Designing an antibody against 5-hydroxyisourate hydrolase

The target is a bacterial 5-hydroxyisourate hydrolase, an enzyme of uric acid breakdown. The site spans several strands and their neighboring loops, mixing hydrophobic side chains with polar and charged ones.

Target sequence: MISTHILDTTKGVAAKGVAVTLEKQEGASWTKIGSDKTNADGRIVFDCPKVAGVYRLTFMVEDYFKGEEHFFMNTPIIFNIKNTERKYHVPMLLNPYGYSTYRGT

Starting antibody Fv: VH: EVQLVQSGAEVKKPGASVKVSCKASGYDDDINLIHWVRQAPGQGLEWIGYIVLQAGITTYRRKFQGRVTMTADTSTSTVYMELSSLRSEDTAVYYCARLNFTLDSLAYWGQGTLVTVSS VL: DVQVTQSPSSLSASVGDRVTITCRSSQSATDSNGNTYLSWYLHKPGKAPQLLIYEGSNRASGVPDRFSGSGSGTDFTLTISSLQPEDFATYYCQQLYKGIITFGQGTKVEIK

This is the structural model for those sequences.
């Protein structure tokens, strides 16, 4: 299980309808695991194989900020999964000119 | 069931500082937006600001900028609101409240902390 | 700064009366995606505020259907269709705008 949650720190609300893709690195290539949009709570849960490796979440923030001044287009976040017996949560704190992400508990 | 438990009542003199705690319990393992709201005697509700528990990112109402500091301890799921240079008009019940992201509203409130500022 | 004004500041009413409280904001509570960030709260002395209405018109869980919210943009209304003894309280509208929360000044409802 890999999940995310997006907070818009300028508006003080969950970022709803943000498209996010999950991929796994296989050799020199990336294999798509899933794609979804954040729900009303600002969340996505990806059902993914219990396989160790390098994963990438790509947040499609441009469409979220459409019509507003912003800096970032799409924001890829690459991380390594070694322990396949736990859930991984990768939240994003988002504003038009910056973002933060971390591994949740 | 989200629960917010605040620290006990405080009595302070003008010019002092007060630090109120708010412990969040129940369900949630990532992003929490904790707001602080006060009500002085005979007055309405007044918003002070919020803190993002996990990141320590804060937003304060302009009136409180420079006097309020919000901090978080993620290991105990506790936020703190410190108000400095206290005046008699800071006498109020102080509430913490958690934003419900689905509702975009303050659905969960602490019990309130009475802060009395008197000479 | 956003200004949020309620009317009236207080009222007295009998059990069974229809009560209407208005809320006007200096900034639209509706964003470009159609989301409305206007809420109503009930507050009794010695208790924490209680969410009644979110997104302008939706009742929070457990709120009786005699409470309804309406409006859009800058003008909103809370209606209590048939006032009950437990409804004496102070009512607040609240707007969330660009991360800032602003409450109306409150409306005290007293039951005769």
């Amino acid at each position: 299980m890999i999940s995310t949650h997006i907070l818009d720190t300028t508006k003080g609300v969950a970022a709803k309808g943000v498209a996010v893709t999950l991929e796994k690195q296989e050799g020199a290539s990336w294999t798509k695991i899933g794609s979804d949009k954040t729900n009303a709570d600002g969340r996505i849960v990806f059902d993914c194989p219990k396989v160790a490796g390098v994963y990438r979440l790509t947040f499609m923030v441009e469409d979220y900020f459409k019509g507003e001044e912003h800096f970032f287009m799409n924001t890829p976040i690459i991380f390594n999964i070694k322990n396949t017996e736990r859930k991984y949560h990768v939240p994003m704190l988002l504003n038009p000119y910056g973002y933060s992400t971390y591994r949740g508990t | 069931e989200v629960q917010l438990v605040q620290s006990g009542a405080e009595v302070k003199k003008p010019g002092a500082s007060v630090k109120v705690s708010c412990k969040a319990s129940g369900y949630d393992d990532d992003i929490n937006l904790i707001h602080w709201v006060r009500q002085a005697p005979g007055q309405g509700l007044e918003w002070i600001g919020y803190i993002v528990l996990q990141a320590g990112i804060t937003t304060y109402r302009r009136k409180f900028q420079g006097r309020v500091t919000m901090t978080a301890d993620t290991s105990t799921s506790t936020v703190y609101m410190e108000l400095s240079s206290l005046r008699s008009e800071d006498t109020a019940v102080y509430y913490c409240a958690r934003l419900n992201f689905t509702l975009d509203s303050l659905a969960y409130w602490g019990q309130g902390t009475l802060v009395t500022v008197s000479s | 700064d956003v200004q949020v004004t309620q009317s009236p500041s207080s009222l007295s009413a009998s059990v069974g009366d229809r009560v209407t409280i208005t809320c006007r904001s200096s900034q639209s509570a509706t964003d470009s995606n159609g989301n409305t960030y206007l809420s109503w709260y009930l507050h009794k002395p010695g208790k924490a505020p209680q969410l009644l209405i979110y997104e302008g018109s939706n009742r929070a869980s457990g709120v009786p259907d005699r409470f309804s919210g309406s409006g859009s943009g800058t003008d909103f209304t809370l209606t209590i269709s048939s006032l009950q003894p437990e409804d004496f309280a102070t009512y607040y509208c609240q707007q969330l705008y660009k991360g800032i929360i602003t409450f109306g000044q409150g409306t005290k409802v007293e039951i005769k």

All structures and binding outcomes here are computed, and none is measured. Antibody residues carry HC or LC for the heavy or light chain, and unprefixed residues belong to the target. Numbering is sequential along each chain. Each mutant is built on, and compared with, the best design so far, called the parent sequence.

1. HC D104S with LC K98D: a probable wash for predicted binding. In CDR-H3, HC D104 rests against V13 and forms a salt bridge with K16, whereas serine hydrogen-bonds to the K11 backbone. LC 98 stays peripheral. The antibody shifts, gaining some contacts and losing others, which may even out. The parent sequence stays.

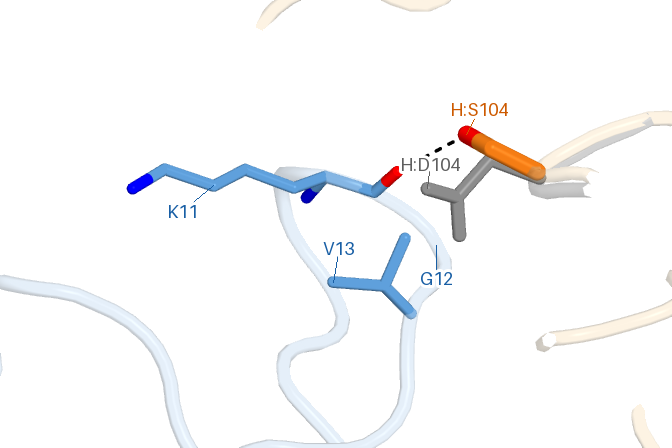
HC D104S near target K11, G12 and V13, with the old binder laid onto the new pose, the old side chain gray, the new one orange and target residues blue. Each close-up shows one of several predicted models, with close polar atoms joined by dashes; the text counts only contacts that most of the models share.

2. Scoring HC N32V with HC D104R suggests poorer binding. HC N32 has no stable contact to lose, but arginine at HC 104 would replace the partner of K16 with a like charge. That is a plausible cause, though the mutant cannot be placed reliably on the target.

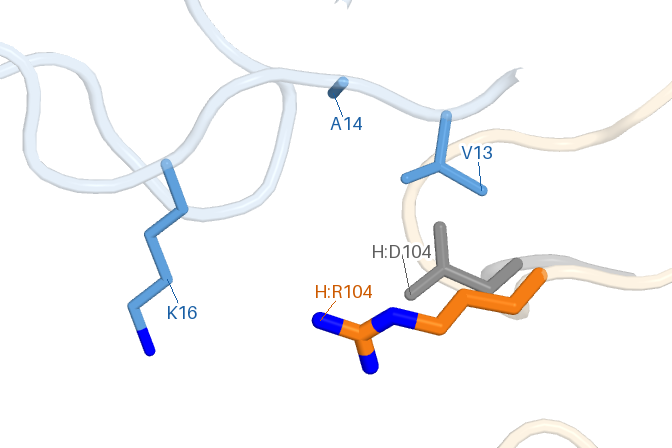
HC D104R beside target V13, A14 and K16.

3. The HC I57Y, HC F101L, HC T102S mutant, set against the parent sequence, is predicted to be an equivalent binder. HC F101 lies across H5, L7, V13, A14 and D41, while leucine reaches only V13 and A14. New packing of HC Y57 against T9 and hydrogen bonds from HC S102 to D41 may compensate. The mutant is not kept.

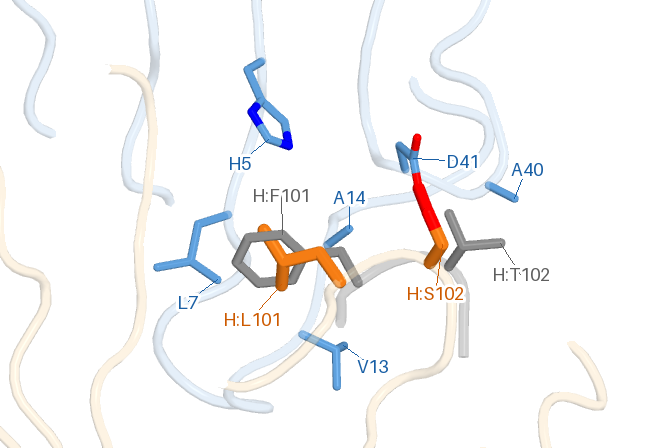
HC F101L and HC T102S with target H5, L7, V13, A14 and D41.

4. Mutant LC Y37K leaves predicted binding preserved. This CDR-L1 tyrosine leans on V13, which lysine only grazes, so that packing seems dispensable in this setting. The parent sequence is unchanged.

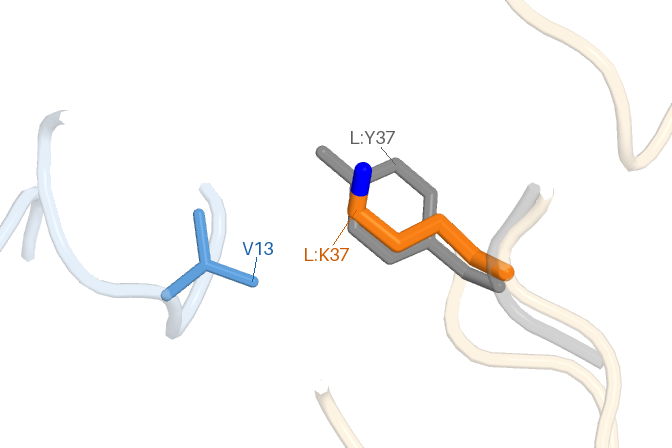
LC Y37K next to target V13.

5. With HC I57Y, LC L96I and LC K98E, the modelled interaction benefits. Tyrosine turns a glancing CDR-H2 contact into packing against T9. In CDR-L3, LC I96 keeps the V13 contact, and LC E98 only brushes T10 and K11, though its charge may suit that lysine. No swap can be credited alone, and all three enter the parent sequence.

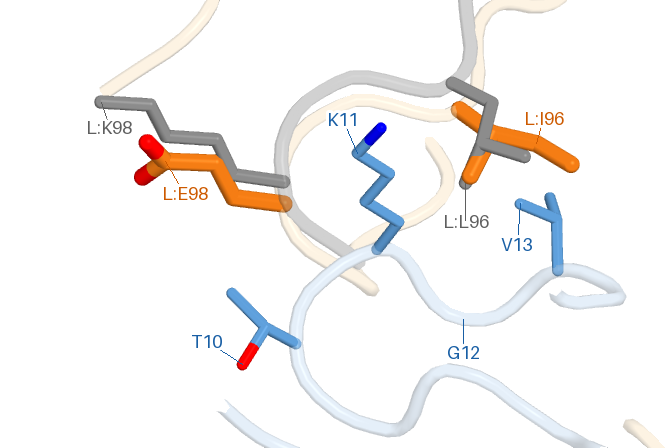
LC L96I and LC K98E along target T10, K11, G12 and V13.

6. Next come HC D30L and LC D31T, and binding drops, per the model. In this parent sequence, HC D30 in CDR-H1 sits against H89, G104 and T105, hydrogen-bonding to the last. Leucine lies against H5 and R43 instead and cannot make side-chain hydrogen bonds, a likely cost. LC T31 also loses a faint contact with K11.

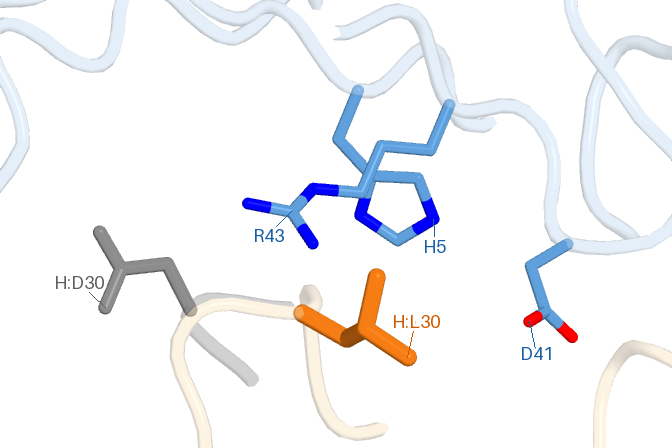
HC D30L near target H5, D41 and R43, with the old binder laid onto the new pose.

7. HC Q54F, HC Y57S and HC F101D together: a probable large impairment in predicted binding. The original residues contact Y102, T9 and the patch around L7, respectively. No dependable structure emerges, but removing two contacting rings and putting an acid near D41 could both hurt.

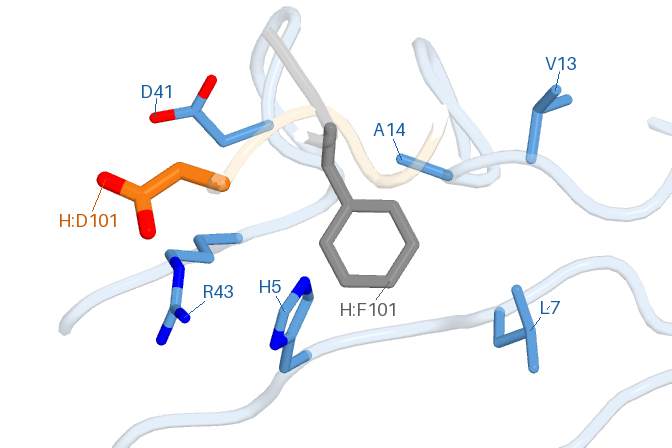
HC F101D among target H5, L7, V13, A14, D41 and R43.

8. Scoring HC T102S alone suggests essentially unchanged binding. Threonine hydrogen-bonds to D41 through both backbone and side chain, and serine keeps the backbone bond, which appears to suffice. The parent sequence retains threonine.

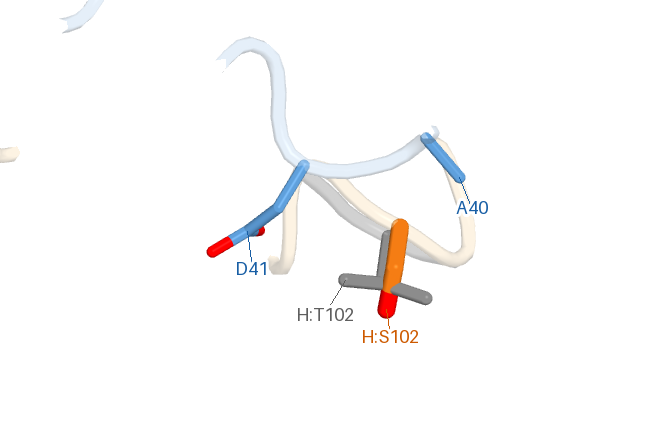
HC T102S beside target A40 and D41.

9. The HC V52L, HC D104R, LC N35D mutant is predicted to be a far weaker binder than the parent sequence. HC V52 and LC N35 make only marginal contacts, while HC D104 pairs with K16. Charge reversal is again the suspect, although there is no trustworthy pose to check.

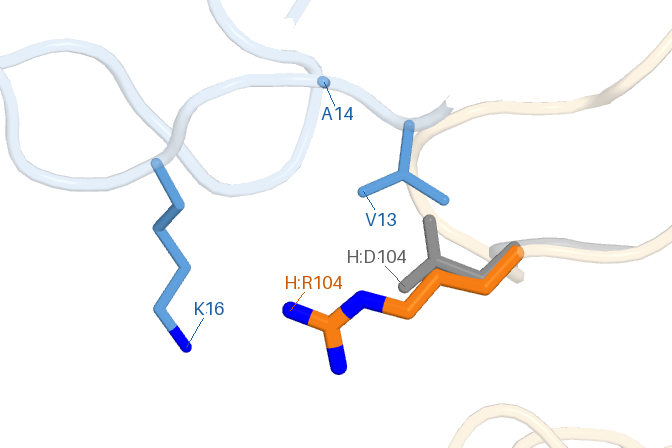
HC D104R with target V13, A14 and K16.

10. The mutant with HC D30T, LC D31P and LC Y37D shows diminished predicted binding. HC T30 touches H89 and P91 and bonds to Y102 through its backbone, but lacks the aspartate's bonds to T105. Both LC positions lose touch with the target, including the packing against V13. Either chain could be responsible.

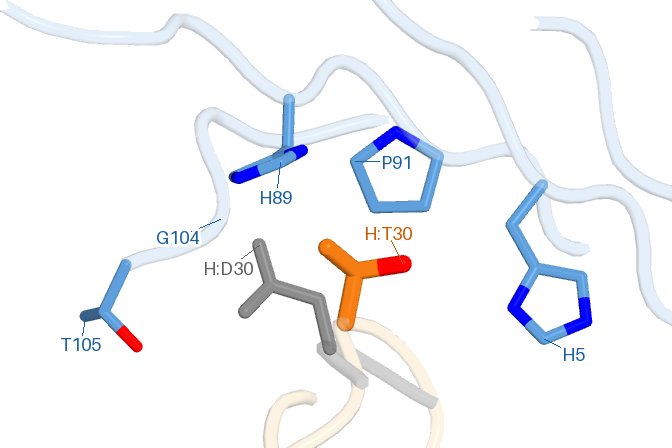
HC D30T near target H5, H89, P91, G104 and T105.

11. With HC I31V, LC Y37N and LC E98R, the modelled interaction suffers badly. HC I31 nestles among H5, I6, L7 and P91, a space valine would probably fill less well. The other swaps remove the ring on V13 and put positive charge near K11. The mutant's placement is too uncertain to confirm any of these as the cause.

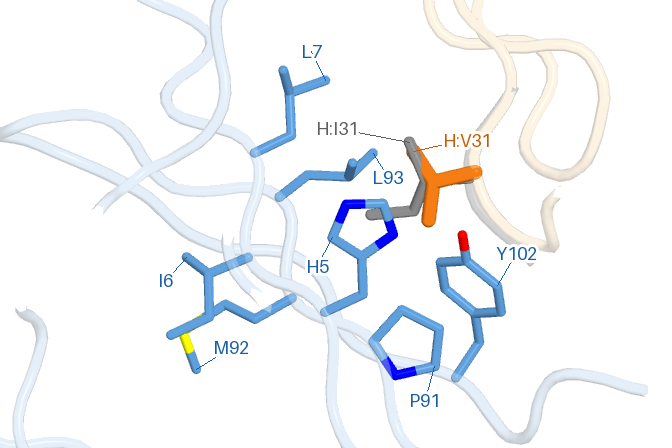
HC I31V among target H5, I6, L7, P91 and L93.

12. Trying HC F101P with LC E98R, binding drops sharply, per the model, and no reliable pose is found. Proline removes the broad aromatic contact with H5, L7 and their neighbors, and may distort CDR-H3. Arginine near K11 could add to the cost.

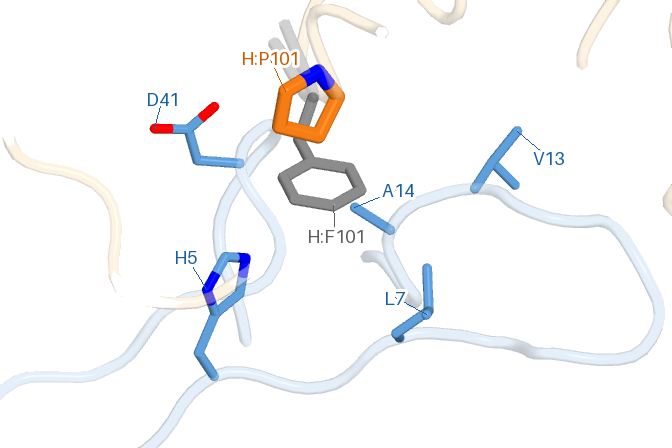
HC F101P facing target H5, L7, V13, A14 and D41.

13. HC V52P, HC Y57N and HC F101R: a probable severe impairment in computed binding. HC P52 contacts L93, but HC N57 lets go of T9. HC R101 trades the ring's packing for a salt bridge with D41, bringing its charge close to R43. That looks like a poor exchange on a partly hydrophobic surface.

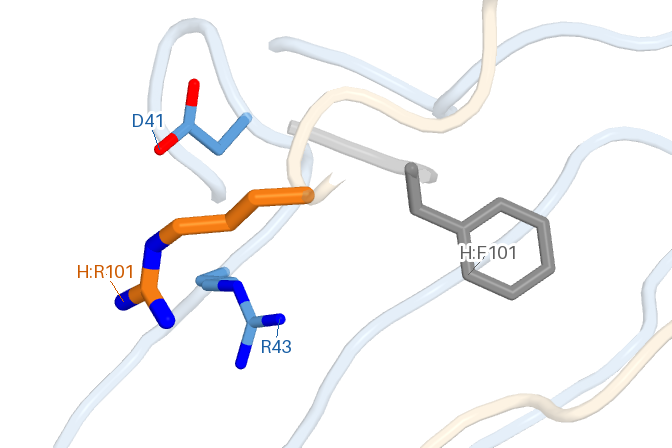
HC F101R near target D41 and R43, with the old binder laid onto the new pose.

14. Scoring HC L99F suggests better binding. Leucine and phenylalanine both merely skim G12 and V13, so direct contacts do not explain the gain. Elsewhere, HC Y57 picks up L93, HC F101 loses V13 and D41, and HC D104 loses V13, hinting that the larger residue reseats CDR-H3. The swap joins the parent sequence.

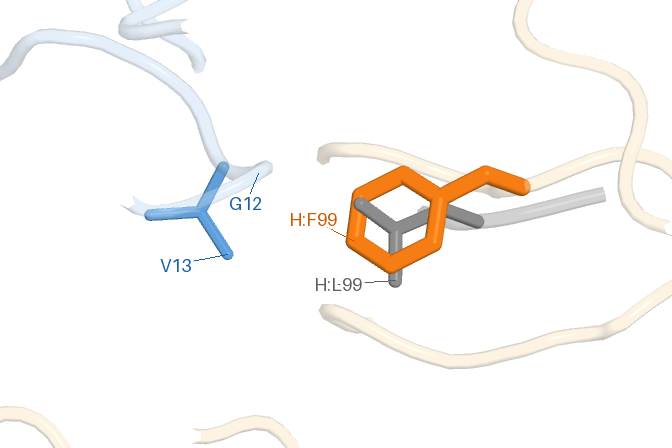
HC L99F beside target G12 and V13.

15. The HC F101Y, LC Y37T mutant is predicted to bind far more weakly than the parent sequence. Tyrosine keeps H5, L7 and A14 and adds D41, while LC T37 nearly loses V13. The contacts hardly account for so large a fall, though burying the added hydroxyl might be costly.

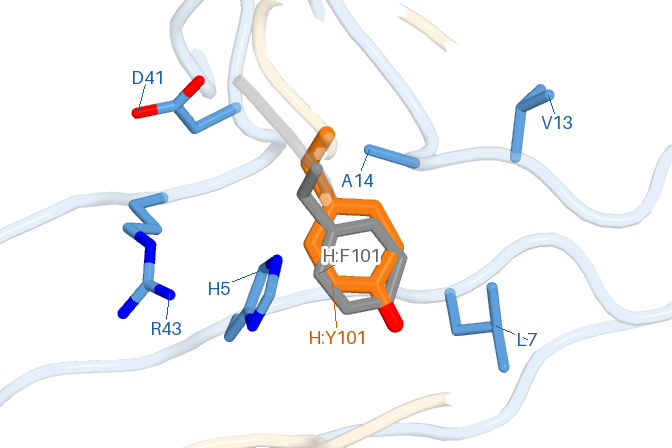
HC F101Y among target H5, L7, V13, A14, D41 and R43.

16. The mutant with HC Y50P and HC T102S shows enhanced predicted binding. HC 50 gives up faint contacts with T9 and G12, and HC S102 keeps a hydrogen bond to D41. Meanwhile, HC I31 reaches L93 and HC Y57 bonds to the T9 backbone. Since the serine was neutral in an earlier background, proline may be helping by repositioning CDR-H2, but it is not tested alone. Both swaps are kept.

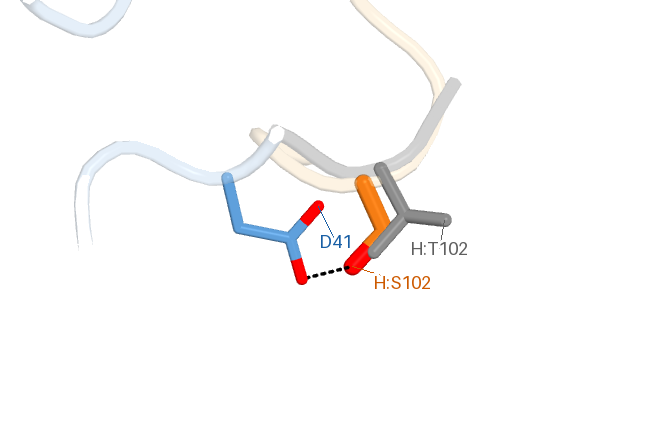
HC T102S next to target D41.

17. With HC D30N and LC Y37M, the modelled interaction suffers greatly. HC D30 now hydrogen-bonds to H5 and H89 and forms a salt bridge with R43. Asparagine still bonds to R43 but loses the charge pairing and both histidines. Methionine keeps V13 but drops the tyrosine's hydrogen bond to K16. These polar losses plausibly explain the fall, along with the loss of both contacts gained in the previous mutant.

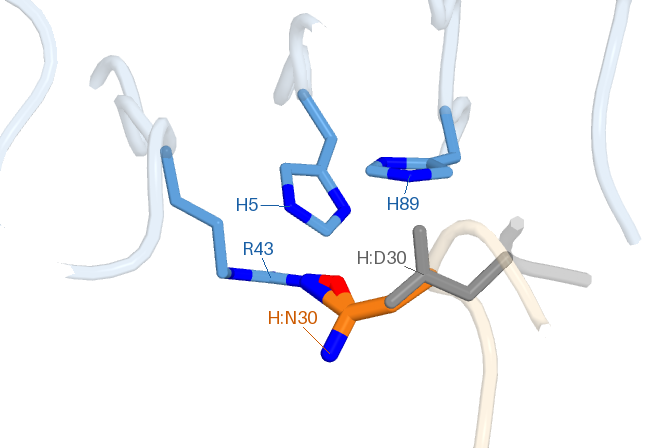
HC D30N with target H5, R43 and H89.

The best design is mutant 16, which has a confidently modelled interface and is predicted to bind far better than the start. It carries HC Y50P, HC I57Y, HC L99F, HC T102S, LC L96I and LC K98E.

Final sequence: VH: EVQLVQSGAEVKKPGASVKVSCKASGYDDDINLIHWVRQAPGQGLEWIGPIVLQAGYTTYRRKFQGRVTMTADTSTSTVYMELSSLRSEDTAVYYCARFNFSLDSLAYWGQGTLVTVSS VL: DVQVTQSPSSLSASVGDRVTITCRSSQSATDSNGNTYLSWYLHKPGKAPQLLIYEGSNRASGVPDRFSGSGSGTDFTLTISSLQPEDFATYYCQQIYEGIITFGQGTKVEIK

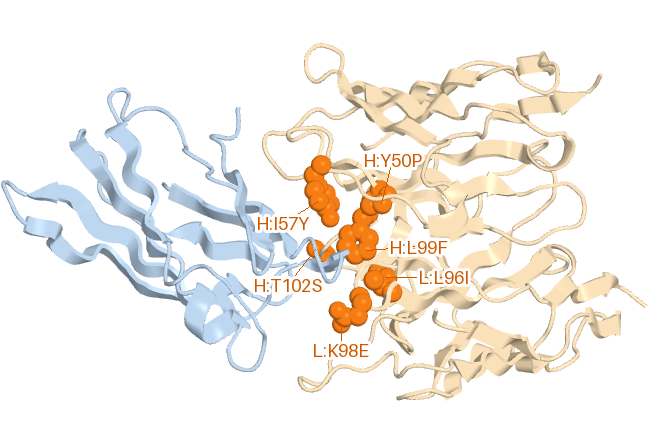
The final complex, with the target pale blue, the binder pale orange and side chains that differ from the start as orange spheres.

The predictions favor a hydrophobic center, with HC I31 and HC F101 covering H5 and L7, HC Y57 against T9 and L93, and LC I96 and LC Y37 on V13. Around it they favor matched polar partners: aspartate at HC 30 for R43 and the histidines, aspartate at HC 104 for K16, and serine or threonine at HC 102 for D41. Phenylalanine at HC 99, and possibly proline at HC 50, seem to help indirectly.

Some positions have slack, since leucine at HC 101, serine at HC 104 and lysine at LC 37 all appear in mutants with little predicted change. The predictions disfavor replacing the acid at HC 30, putting arginine at HC 104, and putting a charged residue, proline or tyrosine at HC 101, although each of these warnings rests on mutants with several swaps.